The binding site on this Desulfobulbaceae protein, which contains a glycoside hydrolase family 13 N-terminal domain, posed a problem of mixed chemistry. Aromatic and aliphatic side chains lay among amides and charged groups, so a partner had to cover nonpolar surface without depriving the polar neighbours of hydrogen bonds. The binder was a nanobody, numbered here sequentially along its chain. All structures and binding effects described below were computed rather than measured.

Target sequence: MKRVFCLCVGVTLLSGCASHSCRVEGGTLTLLLDRPGAAQVALAISLDRFTPRPAHRTSDAWAVSVPAGASFRYFYLVDNQVFLPDCRLREQDDFGAWNCVYEPEL

Starting nanobody, the first baseline: QVQLVQSGGGLVQAGGSLRLSCAASVRIDDLFSMGWYRQAPGKQRELVADIFRGGLTAYADSGKGRFTISRDNAKNTVYLQMNRLKPEDTAVYYCHARTIERPNHRAWGQGTQVTVSS

Under F32Y, predicted affinity fell sharply. The binder's Phe32, in CDR1, had rested against target Pro52, Phe75 and Leu77, but the tyrosine variant could not be placed reliably. The added hydroxyl was probably too bulky or too polar for that hydrophobic patch.

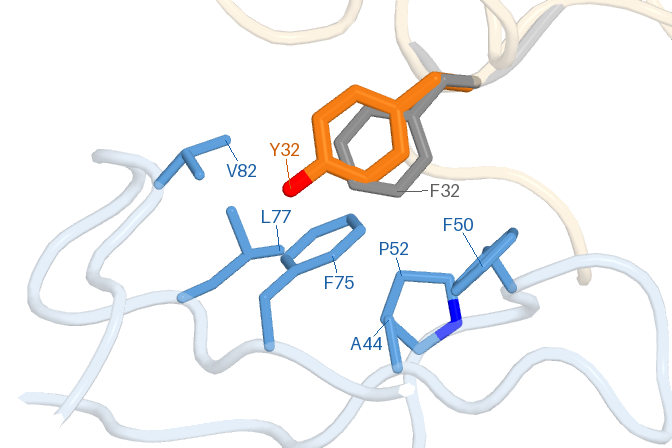
F32Y overlaid on the baseline pose near target Pro52, Phe75 and Leu77, with the old side chain gray, the new one orange and target residues blue. The close-ups each come from a single predicted structure, whose polar contacts are dashed; the description keeps to bonds found in a majority of the models.

R53T greatly weakened predicted affinity. Arg53, in the binder's CDR2, had packed against target Thr51 and hydrogen-bonded to it and to the backbone of Arg49, despite lying near that residue's positive charge. Threonine gave no dependable model, leaving the cause uncertain.

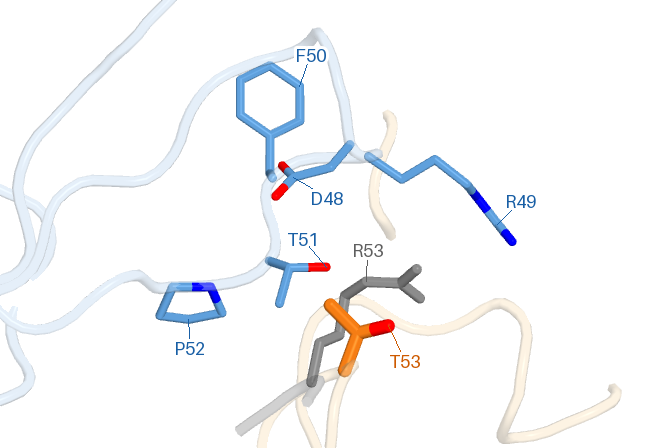
R53T beside target Arg49 and Thr51.

With T57I/P103R/R106S, the binder was predicted to hold the target more firmly. In CDR3, Arg103 kept the proline's packing against target Phe75 and Val82 while adding a salt bridge to Asp93 and a hydrogen bond to Asn99. Arginine suits such a boundary, having a hydrocarbon stem and a charged tip. The binder's Thr57 had only grazed target Gln40, and its Arg106 had brushed Asn80 and Gln81; neither replacement made lasting contact. Although no single substitution could be credited, the three together formed the new baseline.

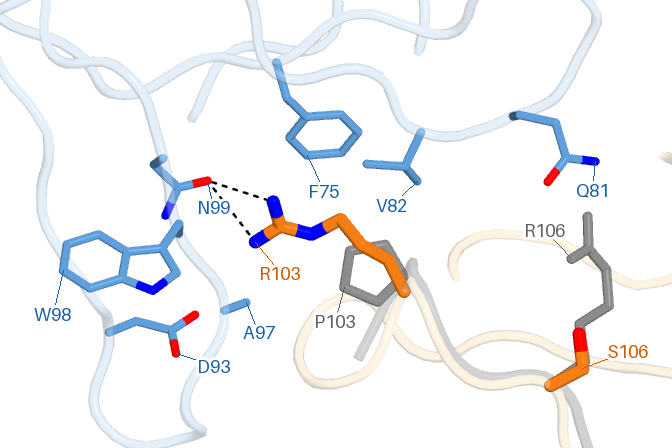
P103R and R106S with target Phe75, Gln81, Val82, Asp93 and Asn99.

F32P was strongly affinity-reducing in the prediction, and no credible complex emerged. Proline removed the aromatic ring that had covered target Pro52, Phe75 and Leu77, and it may also have distorted CDR1.

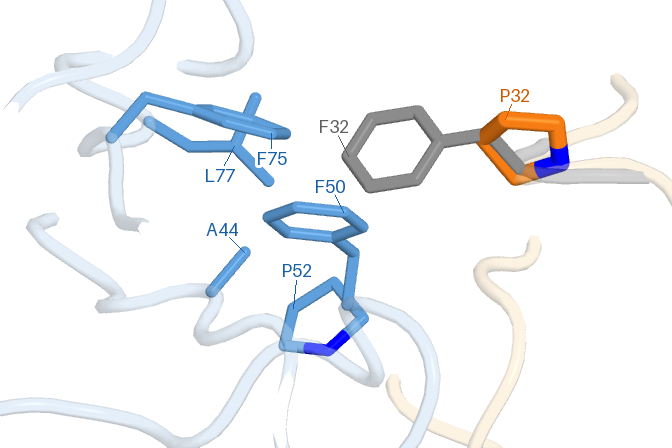
F32P overlaid on the baseline pose near target Pro52, Phe75 and Leu77.

Under F52I, computed affinity dropped steeply. The binder's Phe52, in CDR2, had lain against target Pro52, Leu77 and Asn80, whereas isoleucine left the binding geometry unresolved. Hydrophobicity alone apparently could not replace a broad, flat ring.

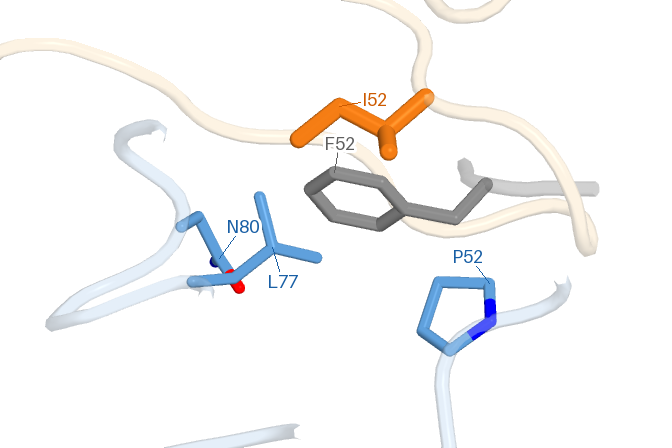
F52I beside target Pro52, Leu77 and Asn80.

G54R severely weakened modelled affinity. Gly54, in the binder's CDR2, had made only glancing contact with target Thr51, and the variant had no trustworthy placement. The loop may have needed glycine's backbone freedom, or another positive charge may have been unwelcome near target Arg49.

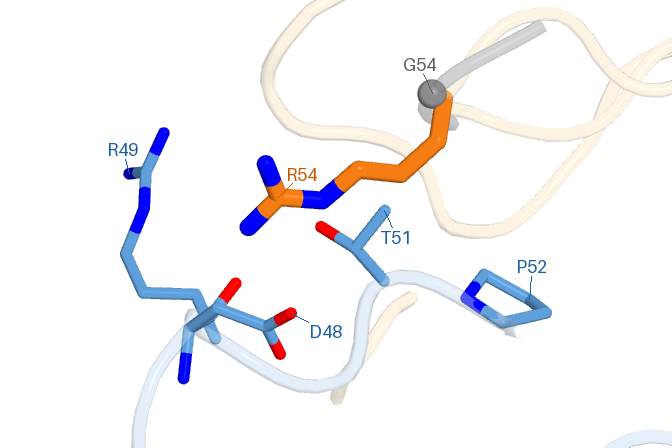
G54R overlaid on the baseline pose near target Arg49 and Thr51.

With R53I, the binder was expected to hold the target about as firmly, and the baseline was kept. Isoleucine gave up arginine's hydrogen bonds and merely skimmed target residues Arg49 to Pro52. However, the pairing of like charges disappeared, and the binder's Phe32 and Ile100 gained contact with target Phe50 and Phe75, respectively. These effects may have cancelled. Arginine was thus replaceable, though the contacts did not explain why threonine had fared so differently.

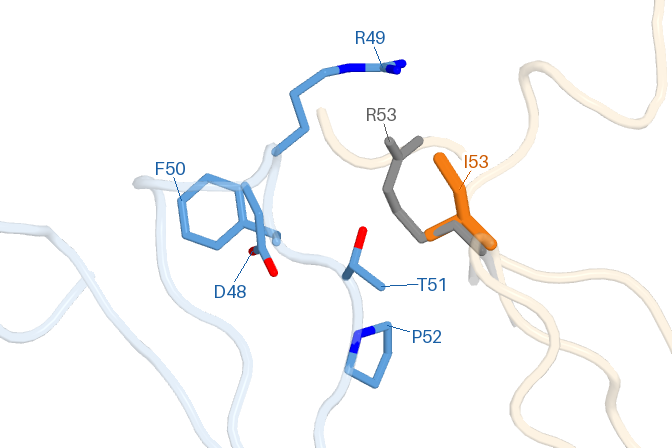
R53I beside target Arg49, Phe50, Thr51 and Pro52.

F52T was predicted to be markedly affinity-reducing and yielded no reliable structure. Threonine, like isoleucine, is β-branched and smaller than phenylalanine, and presumably could not span target Pro52, Leu77 and Asn80.

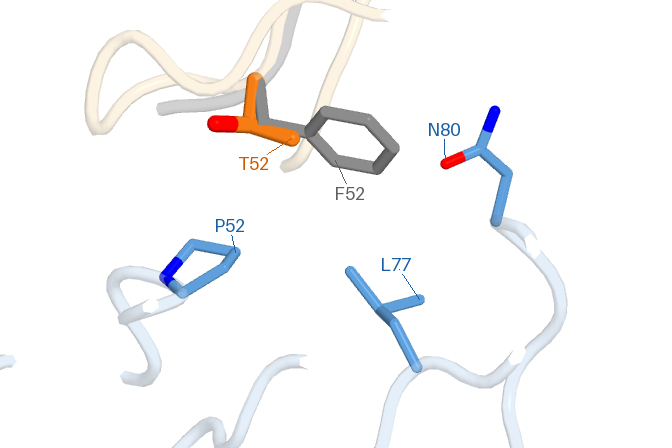
F52T overlaid on the baseline pose near target Pro52, Leu77 and Asn80.

Under F32L/R98A/R103N, predicted affinity went far down. The variant replaced the binder's Phe32 ring, removed the CDR3 side chain of Arg98, which had hydrogen-bonded to the backbone of target Asn80, and eliminated the charge that had paired with target Asp93. The complex could not be modelled with confidence, and the loss could not be divided among the substitutions.

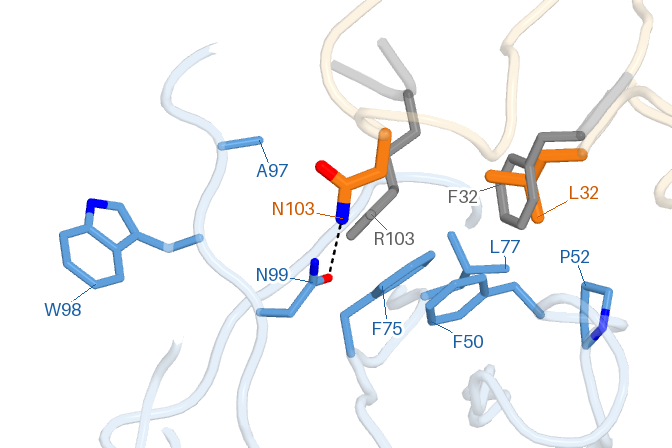
F32L and R103N with target Pro52, Phe75, Leu77 and Asn99.

R53V/R98S/I100V weakened computed affinity. The binder's Val53 only skirted target Arg49 to Pro52, without arginine's hydrogen bonds, and Ser98 lost the bond to the Asn80 backbone. Val100, in CDR3, still packed against target Phe50, and the binder's Ala58 gained contact with Asn80. Since isoleucine had been tolerated at position 53, the loss of Arg98 was a plausible contributor, but it was not isolated.

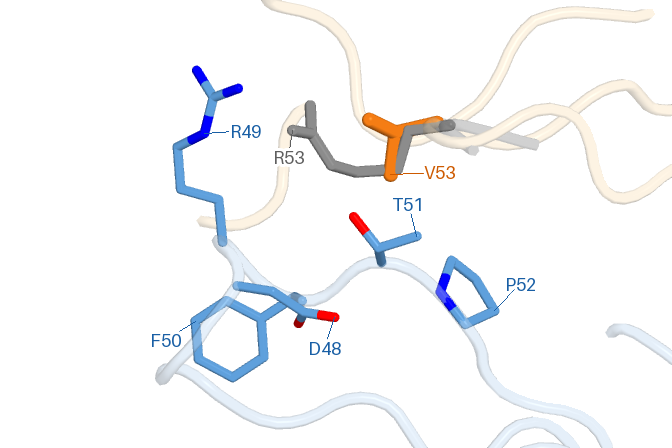
R53V beside target Arg49, Phe50, Thr51 and Pro52.

With A58T, the modelled binder held the target more firmly. Ala58, in CDR2, had scarcely reached target Gln40 and Asn80; threonine packed against both and hydrogen-bonded to Asn80. Its methyl group and hydroxyl seemed well matched to a small gap lined with amides. The substitution joined the baseline.

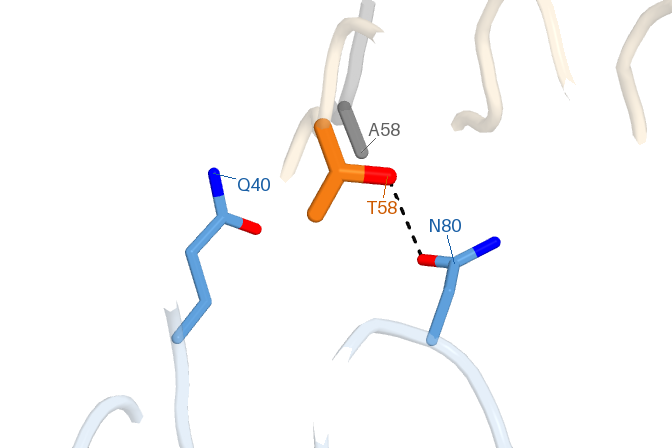
A58T beside target Gln40 and Asn80.

I100L was affinity-enhancing in the prediction. The binder's isoleucine had packed against target Phe50 alone, while leucine, which branches farther from the backbone, also reached Phe75. Elsewhere, framework Tyr37 gained a hydrogen bond to target Gln81 and the binder's Leu56 met Pro52, although Arg53 lost its bond to Thr51. A better fit against the two rings probably reseated the interface a little. This variant became the baseline.

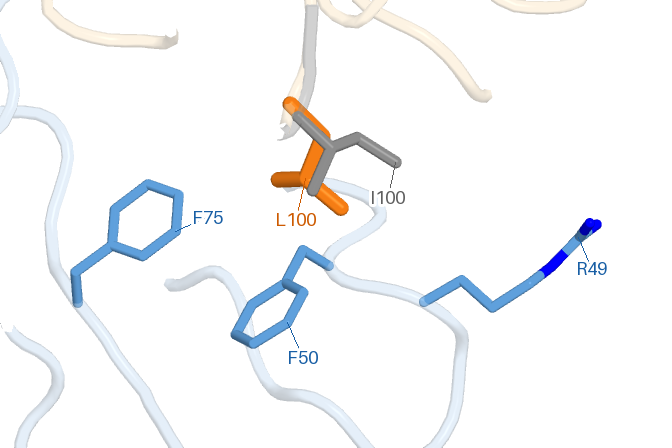
I100L beside target Phe50 and Phe75.

Under L100R, expected affinity declined sharply. Arginine abandoned target Phe50 and Phe75 for Phe95, and the binder shifted. Its Thr58, Glu101 and Arg102 found new contacts with target Gln40, Phe75 and Ala97, respectively, but the bond from Tyr37 to target Gln81 was lost, along with packing against Thr51 and Pro52. The aromatic pair appeared to suit a compact hydrocarbon better than a long, charged side chain.

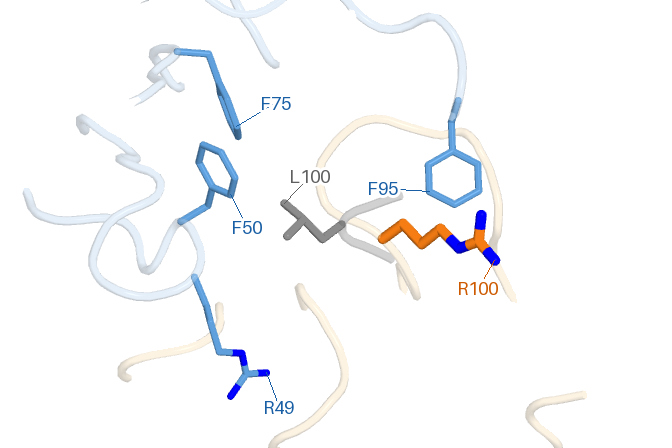
L100R with target Phe50, Phe75 and Phe95.

N104D left predicted affinity essentially as it was, and was not retained. In the binder's CDR3, aspartate packed against target Val82, which asparagine had only just touched in the baseline, while framework Leu47 lost contact with target Asn80. The new charge found no partner, consistent with a peripheral position.

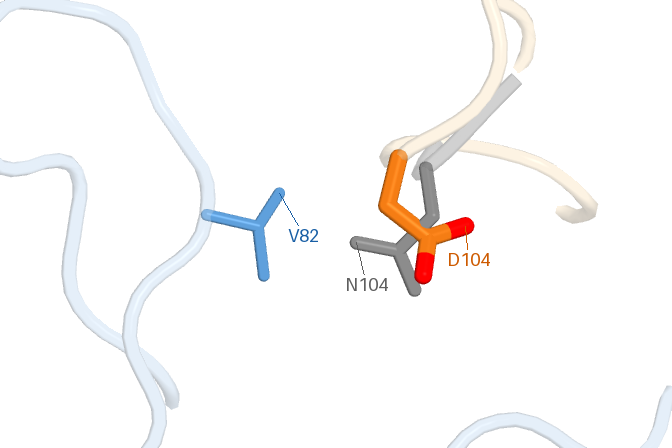
N104D beside target Val82.

With L100P, the binder was computed to hold the target much less firmly. Proline lay against target Arg49 instead of Phe50 and Phe75. The binder's Asp30 and Glu101 formed salt bridges to Arg49, and Arg53 regained its bond to Thr51, but Tyr37 lost target Gln81 and Leu56 lost Pro52 and Pro54. The added polar contacts evidently did not make up for the lost packing, and proline may also have constrained CDR3.

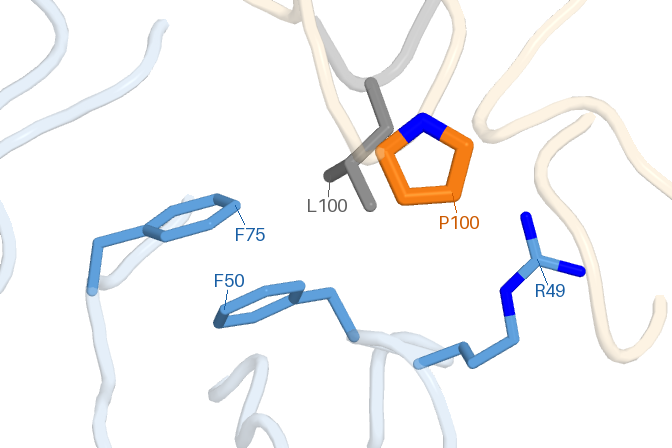
L100P with target Arg49, Phe50 and Phe75.

F32L/R98M/E101D was predicted to be heavily affinity-reducing, with no dependable binding geometry. It removed the binder's Phe32 ring and the hydrogen-bonding tip of Arg98, and shortened Glu101, which had rested on target Phe95. No one cause could be assigned, although every variant lacking Phe32 had fared poorly.

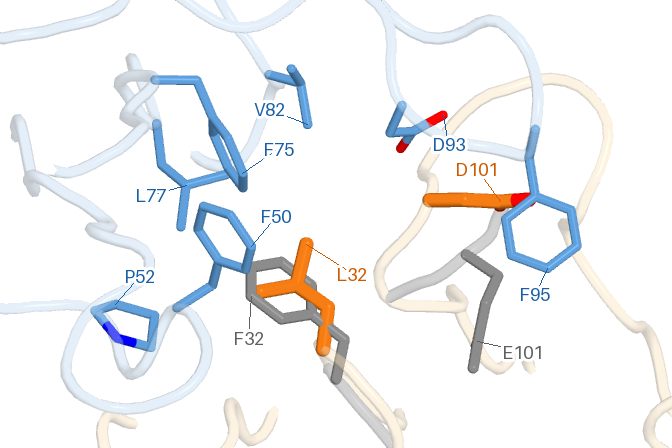
F32L and E101D with target Pro52, Phe75, Leu77 and Phe95.

The best design carried T57I/A58T/I100L/P103R/R106S and was predicted to bind far better than the starting nanobody, with a confidently modelled interface. In that model, its Arg103 hydrogen-bonded to target Asn99 and the Trp98 backbone, while the earlier salt bridge to Asp93 was absent.

Final sequence: QVQLVQSGGGLVQAGGSLRLSCAASVRIDDLFSMGWYRQAPGKQRELVADIFRGGLITYADSGKGRFTISRDNAKNTVYLQMNRLKPEDTAVYYCHARTLERRNHSAWGQGTQVTVSS

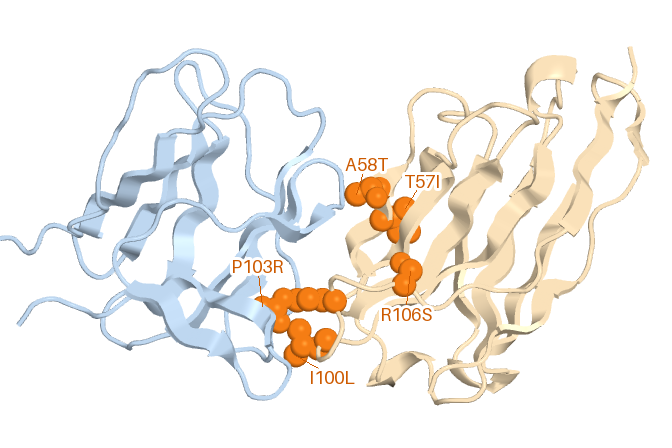
The final complex, with the target pale blue, the binder pale orange and the side chains that differ from the start as orange spheres.

For this target, the predictions favored a hydrophobic core with a hydrogen-bonded rim. The core called for phenylalanine at binder positions 32 and 52, covering target Pro52, Phe75 and Leu77, and leucine at 100, bridging Phe50 and Phe75. At the rim, target Asn80 was served by the binder's Asp50, Thr58 and Arg98, and Gln81 by Tyr37. Arg103 combined packing with polar contacts, although its benefit, like that of Arg98, was never isolated. Position 53 accepted arginine or isoleucine, and 104 asparagine or aspartate. The predictions argued against a hydroxyl on the ring at 32, smaller side chains at 32 or 52, threonine at 53, arginine in place of Gly54, and arginine or proline at 100.